Nanobody edits against a bacterial FkbM methyltransferase domain

The surface this nanobody covered ran from a helix, across neighbouring strands, to the C-terminal tail of the target, a bacterial methyltransferase FkbM domain-containing protein. All structures and binding changes described here are a computational model's predictions, and none was observed experimentally.

Target sequence: MTLIDYLSLDVEGHELNVLKGIDFNNVRINVLTIENNPPSNNIYGDDSIRTLMFENNFILWGRTIGLDDIFVFLNNI

Starting nanobody: QVQLQESGGGLVQAGGSLRLSCAASGSISGIDALTWYRQAPGKQREWVATMERDGILYYASSVEGRFTLSRDNAKNTVYLQMNSLKPEDTAVYYCNLAWDLRQYWGQGTQVTVSS

The predicted pose of the binder on its target:
């Protein structure tokens, strides 16, 4: 089990593919920020990055000024 | 200190509908997220649906199109409308409230879908 307190992911539009490569069963990340610039009309909840993170027990905490999503691991659930 | 109470579970035939409620002891207008999880016997807990702070709704692929989140701020309650139920939806359903870096859990409500 690898523990990472904080990870910032900004790979120029390749974020989803990088996330798919993470083995969340062997890597615990407490806080993760991900560059994610969804269209303003993404009100239907079809964001693949957010959905993948929810499936891995993260909550969307908020967004940075630079339009990154902030995810926090839903520890102690 | 927030308390959550689930209700609305029960026994229903396949193809039927149920509406689950997650009632909070305080205002839900300022929450970070409200999430439904479910756990079937012998299985790990599974994410079902999330309502995030801005009201955007997310659903697991296994329930998308069949389950719908809504809320009533006056009653401090979030609802999960479950339509076209299948036997594989049988589980204890839990609501989780994330607020101010804290998590709150309900006790769960049993949903049983008979074939």

Numbering runs sequentially along each chain, without an antibody scheme. At the start, binder W47, T50 and Y58 lay against the target helix around F54, binder D32, R53 and L101 met target W61, and binder Y37, Q103 and W105 met the tail. Each step edited the binder, starting from the best design so far, called the baseline.

The first step combined Y58W and L101F, and predicted binding was reduced. In CDR2, Y58 had rested against target G45, R50 and F54 and hydrogen-bonded to R50, while L101 in CDR3 lay against target W61. Both replacements were bulkier, and tryptophan lacks the tyrosine hydroxyl. The variant could not be placed reliably, so either edit may have been responsible.

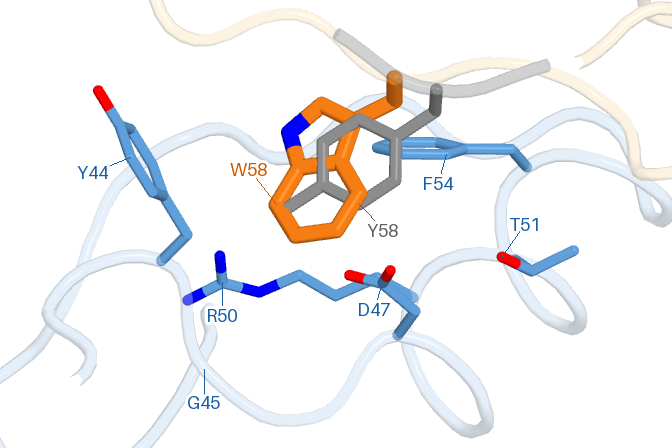
Y58W beside target R50 and F54, with the old side chain gray, the new one orange and target residues blue. In every panel, a dashed line is a polar contact in that particular model; the description keeps to bonds found in a majority of the models.

Next came L57F, Y58D and L101F, which together were expected to hurt. L57 had only grazed target Y44 and G45. Aspartate at 58 might seem a natural partner for target R50, but it gave up the ring that covered F54. Again no dependable pose emerged to separate the edits.

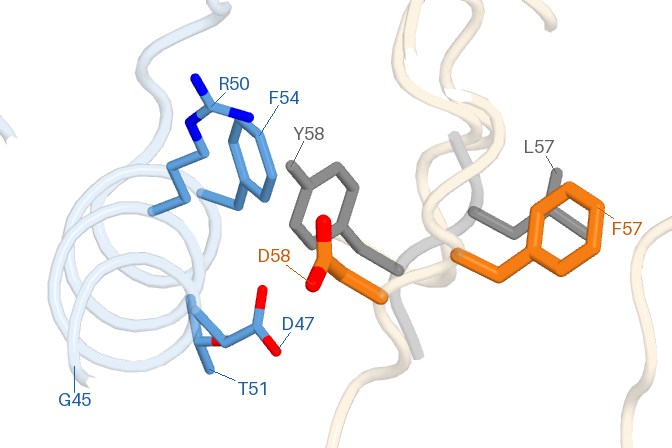
Y58D and L57F near target G45, R50 and F54.

E52T with A98Y was predicted to stabilize the complex and became the baseline. In CDR3, A98 had scarcely reached target I59, whereas tyrosine spread over I59, W61 and V72. In CDR2, E52 had no stable partner, and threonine brushed target L60. Binder Y94 also picked up target I77. Covering hydrophobic strand residues with a ring plausibly explained the gain, though removing the glutamate's charge may have contributed.

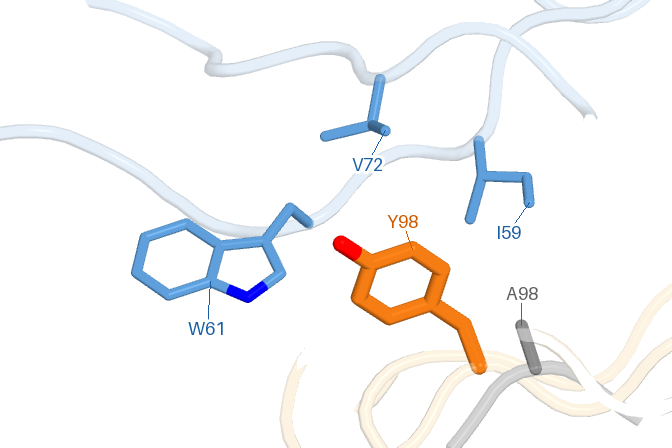
A98Y with target I59, W61 and V72.

The step making R53Y, Y58W and Q103K brought a large predicted loss. Each replaced residue had been hydrogen-bonded to the target: R53 to the W61 backbone, Y58 to R50, and Q103 to the backbone of F73 and N75. Disturbing several anchors at once could explain the result, but the new pose was too uncertain to show which mattered.

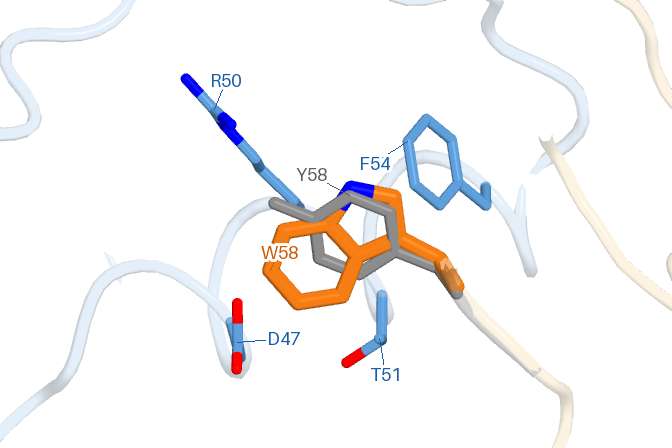
Y58W near target R50 and F54, with the variant laid onto the baseline pose.

Y58L and Y98R were predicted to destabilize the complex severely. Leucine could not reproduce the hydrogen bond from Y58 to target R50, and arginine put a charge where Y98 had covered target I59, W61 and V72. With no trustworthy placement for the variant, both explanations remained inferences.

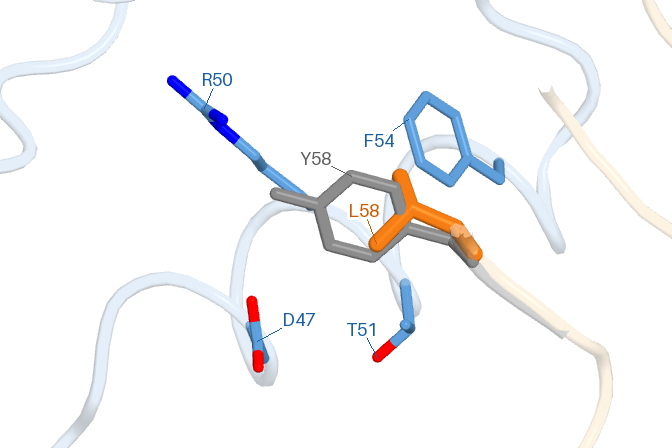
Y58L near target R50 and F54, with the variant laid onto the baseline pose.

After I56S and Y98V, predicted binding was essentially unchanged, and the baseline stayed. Serine dropped the faint contact of I56 with target R50, and valine kept only W61 of the tyrosine's partners. The binder shifted: its D54 formed a salt bridge with target R50, its Q103 moved from L74 to W61, and its Y94 and L101 lost their contacts. The new interactions may have offset the smaller side chain at 98.

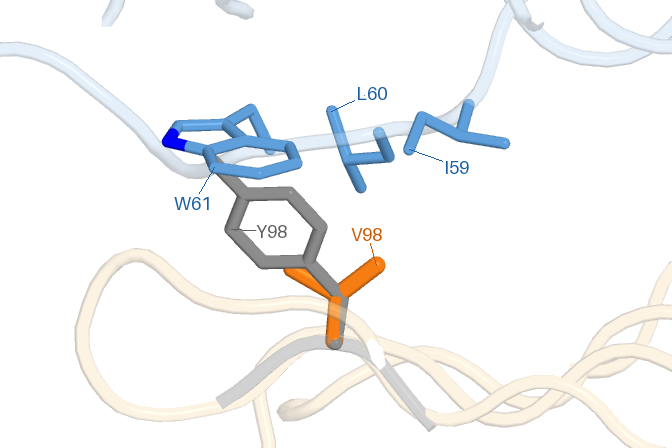
Y98V with target I59, L60 and W61, with the old binder laid onto the new pose.

I31A, D32N and L57P yielded a predicted gain, and all were carried forward. In CDR1, D32 had only skimmed target L60 and W61, while asparagine lay against W61 and hydrogen-bonded to its backbone. An amide can donate a hydrogen bond where a carboxylate cannot, making this the likeliest cause. Position 31 stayed clear of the target, and P57 just reached Y44 and G45. The backbone of binder D100 also gained a hydrogen bond to W61, while binder Y94 and L101 lost their contacts.

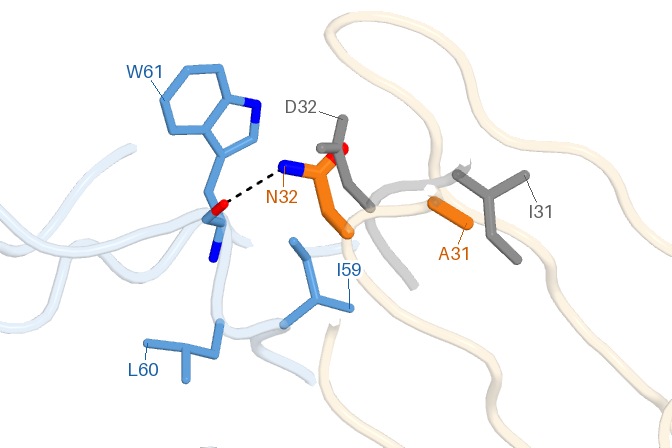
D32N and I31A near target I59, L60 and W61.

Pairing T50S with Y58L was expected to hurt badly. Both CDR2 residues had pressed on target F54. Serine removed a methyl group there, and leucine removed the ring and the hydrogen bond to target R50. Thinner coverage of the helix was a reasonable explanation, although the variant's position could not be established.

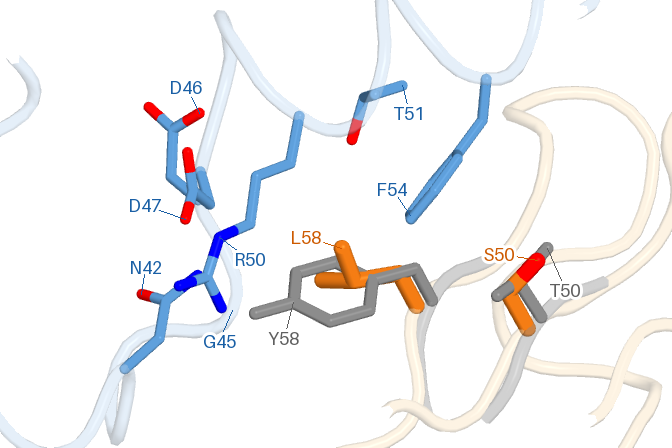
Y58L and T50S near target R50, T51 and F54.

With I56T and L101V, predicted binding improved, giving a new baseline. I56 had lightly touched target N42, Y44 and G45, and threonine retained only a glancing contact with N42. Neither leucine nor valine at 101 engaged the target steadily. Both edits trimmed hydrophobic bulk at the margins, but the contacts did not explain the gain.

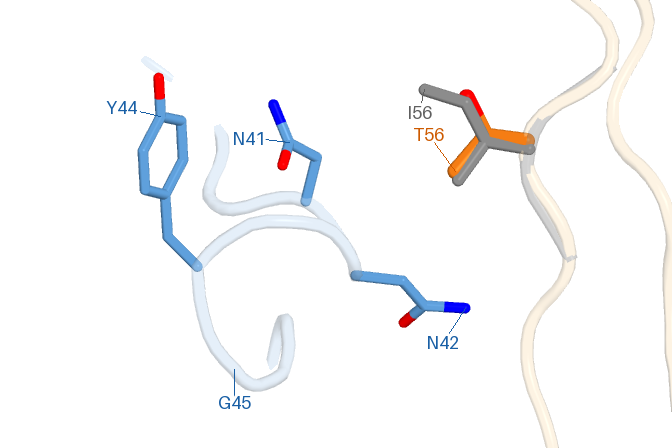
I56T beside target N42, Y44 and G45.

A large predicted loss followed N32G and T52D. Glycine surrendered both the packing and the backbone hydrogen bond that N32 made with target W61. T52, by now settled against target L60, became a charged residue that hardly reached it. Binder A33 lost target I59, and binder Y37 and R45 lost I77. A new hydrogen bond from R45 to target N76 apparently did not compensate.

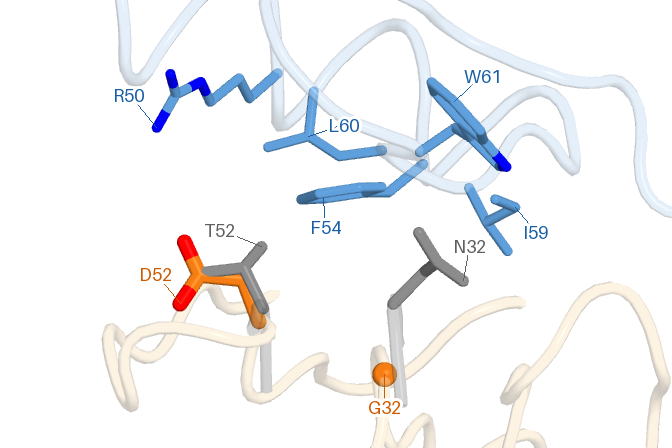
N32G and T52D near target I59, L60 and W61.

N32E together with T56E reduced predicted binding. E32 still lay against target W61 but made no hydrogen bond to its backbone, and E56 lost the light touch on target N42. Binder Y98 and D100 also let go of W61, although binder T52 gained F54. This suggested that packing at 32 could not stand in for the amide.

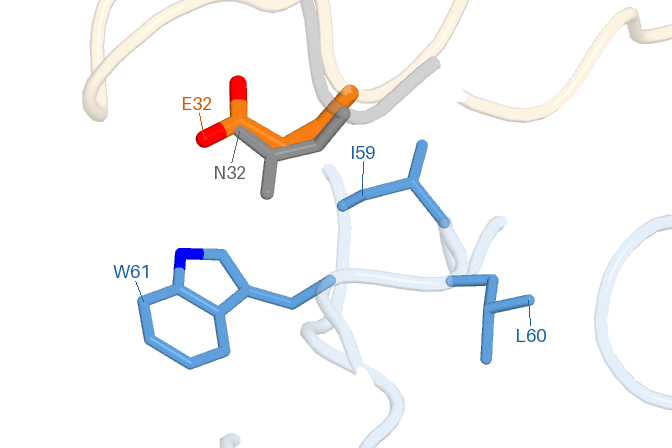
N32E with target I59, L60 and W61.

The step with A33Y and Y58F was predicted to destabilize the complex greatly. Phenylalanine stayed against target R50 and F54 but, lacking the hydroxyl, made no hydrogen bond to R50. A33 had fitted against target I59, whereas tyrosine lay on L60 and hydrogen-bonded to its backbone. The pose moved, separating binder N32 from W61 and binder Y37 from I77. The larger residue at 33 may have made its own contacts at its neighbour's expense.

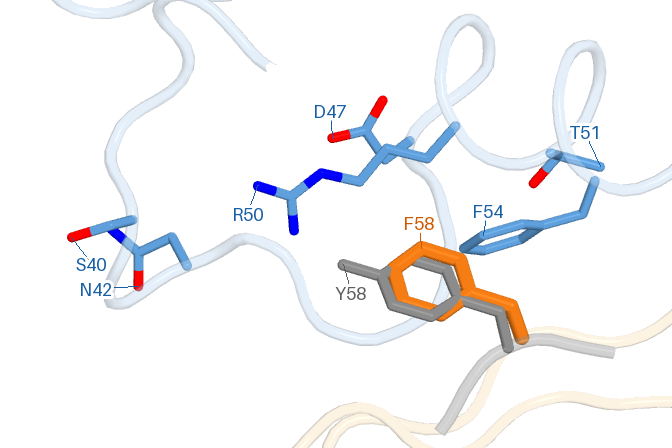
Y58F with target D47, R50, T51 and F54.

For Y58A, D100R and Q103E, predicted binding fell sharply. Alanine kept target F54 but lost R50 and T51. Arginine at 100 preserved the hydrogen bond to target W61, which came from the binder's main chain. Glutamate at 103 stayed on target L74 but lost the bond to the N75 backbone, consistent with a need for a donor. Binder Y37 and R45 also left I77, while binder Y98 gained V72.

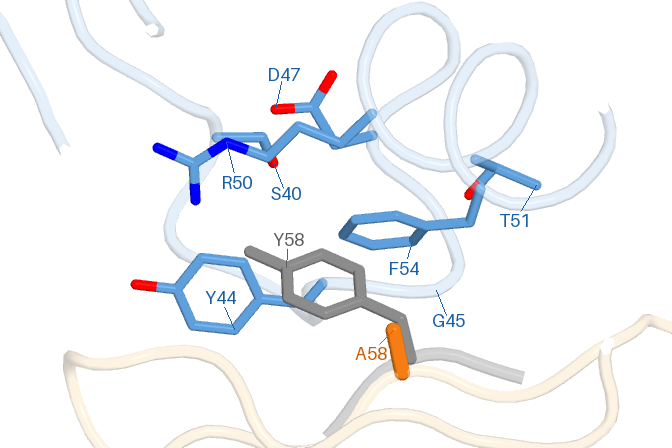
Y58A with target R50, T51 and F54.

P57H and Q103W were expected to hurt considerably. Position 57 had no stable contact before or after. Tryptophan at 103 covered target I59, V72 and L74, but the glutamine's hydrogen bond to the N75 backbone vanished, along with the contacts of binder Y98 with L74 and binder Y37 with I77. Added hydrophobic coverage seemed a poor exchange, though losing the proline may also have affected CDR2.

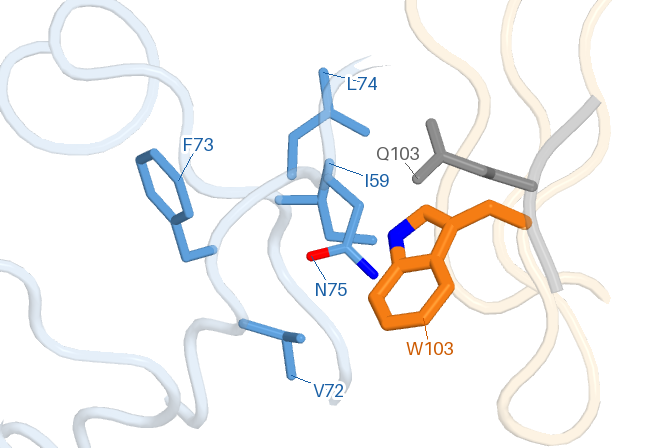
Q103W with target I59, V72, L74 and N75.

Reverting two positions with P57L and Y98A led to a predicted loss. Leucine only skirted target I43 and G45. Alanine kept I59 but no longer reached W61 or L74, which the tyrosine had covered in this baseline. Nearby contacts reshuffled, with binder Y37 and R45 leaving I77 and binder Y94 taking it up. The result supported a useful role for the ring at 98 without isolating it.

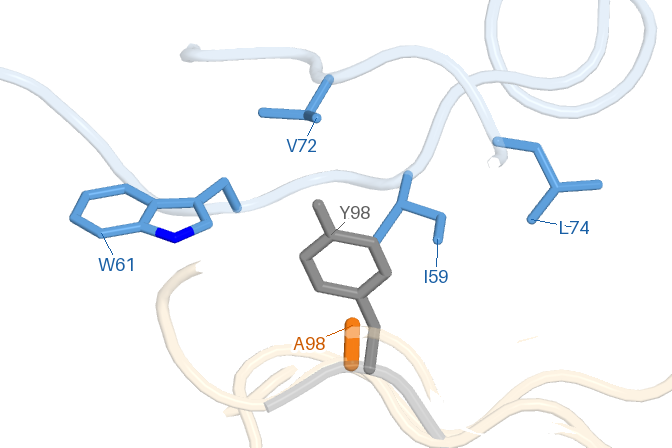
Y98A with target I59, W61, V72 and L74.

A33P, Y59F and N96V reduced predicted binding by a wide margin. Proline left target I59 and scarcely met L60, F59 lost a marginal contact with target T51, and valine at 96 loosened the hold asparagine had on target L74. Binder N32 lost W61 entirely, and binder Y98 traded L74 for V72. As with tyrosine, replacing A33 may have dislodged the adjacent asparagine.

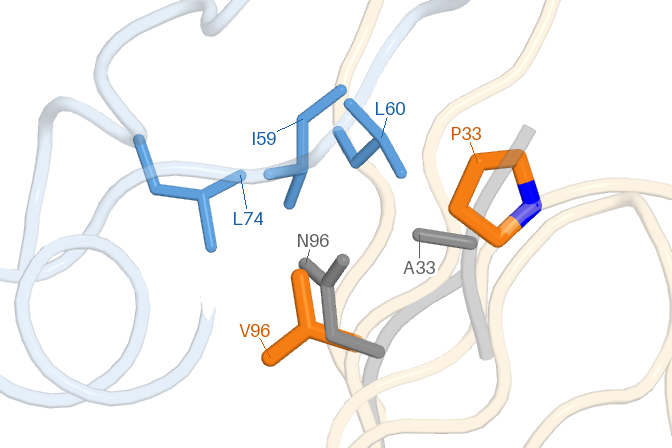
A33P and N96V near target I59, L60 and L74.

Then came N32D, T35S and N96S, with a heavy predicted loss. Aspartate made no hydrogen bond to target W61 and only brushed it, and binder D100 lost its bond there too. The serines fell short of target I59 and L74, which T35 had grazed and N96 had rested on. Binder Y37 and W105 also left L74, so both strand and tail appeared less well held.

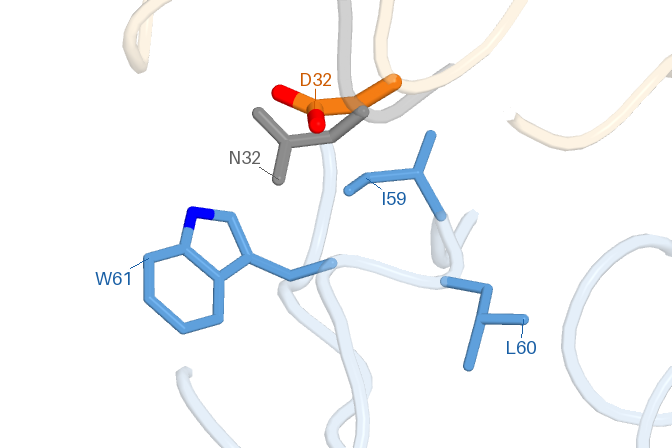
N32D with target I59, L60 and W61.

The combination of A33G, T56Q and Y58E was predicted to be strongly destabilizing. Glycine removed the methyl group that met target I59, glutamine replaced a residue at the fringe near N42, and glutamate replaced the ring on R50, T51 and F54. No reliable pose was obtained, but as with aspartate, a negative charge at 58 seemed no substitute for tyrosine.

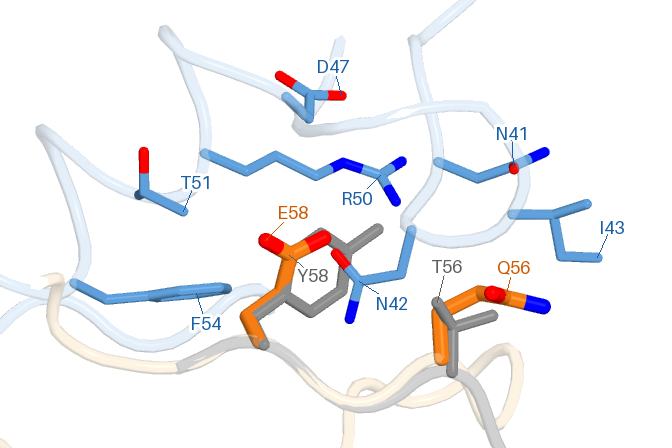
Y58E and T56Q near target N42, R50 and F54, with the variant laid onto the baseline pose.

A31I and N32D restored the original CDR1, and predicted binding was greatly reduced. Neither residue at 31 held the target, while aspartate at 32 again gave up the packing and hydrogen bond at target W61. Binder D100 lost W61, and binder W105 lost L74. This was the clearest sign that the amide at 32 mattered, although an indirect effect from position 31 remained possible.

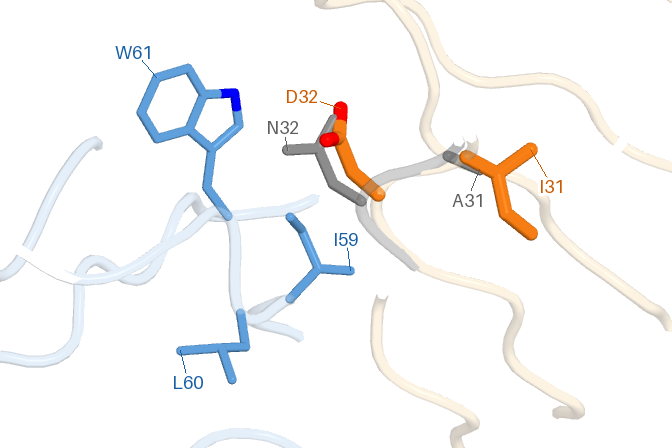
N32D and A31I near target I59, L60 and W61.

The best design was the baseline reached with I56T and L101V, which also carried I31A, D32N, E52T, L57P and A98Y. Its modelled interface was confident, and its predicted binding was much improved over the start.

Final nanobody: QVQLQESGGGLVQAGGSLRLSCAASGSISGANALTWYRQAPGKQREWVATMTRDGTPYYASSVEGRFTLSRDNAKNTVYLQMNSLKPEDTAVYYCNLYWDVRQYWGQGTQVTVSS

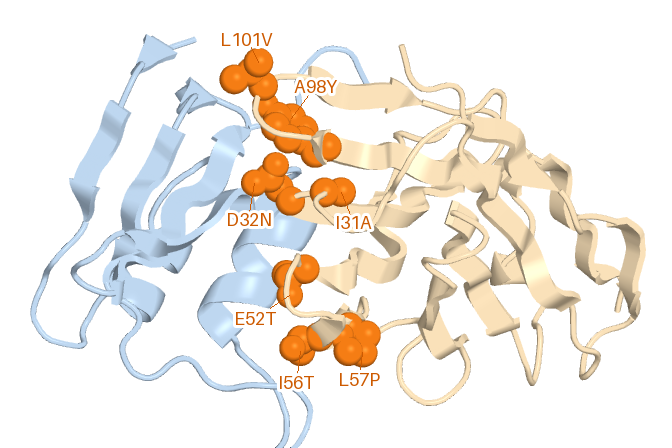
The final complex, with the target pale blue, the binder pale orange and side chains that differ from the start as orange spheres.

Because every step combined edits, the preferences at single positions are inferences. On the target helix, the predictions favored tyrosine at binder 58, with its ring on R50, T51 and F54 and a hydrogen bond to R50, supported by binder W47 and T50. Every variant that replaced Y58 had reduced predicted binding, whether the substitute was aromatic, aliphatic or acidic.

On the strand, they favored asparagine at binder 32 bonding to the W61 backbone, a small alanine at 33 against I59, and a neutral threonine at 52 against L60. Tyrosine at 98 suited the hydrophobic patch of I59, W61 and L74, although a valine variant held level in a shifted pose. At the tail, they favored glutamine at 103 bonding to the N75 backbone, N96 against L74, and framework Y37, R45 and W105 around L74 and I77. Binder positions 31, 56, 57 and 101 made little direct contact in the final design.

The predictions argued against acidic residues at binder 32, 52, 58 and 103, and against extra bulk at 33 or 103 that adds contacts while displacing an existing hydrogen bond.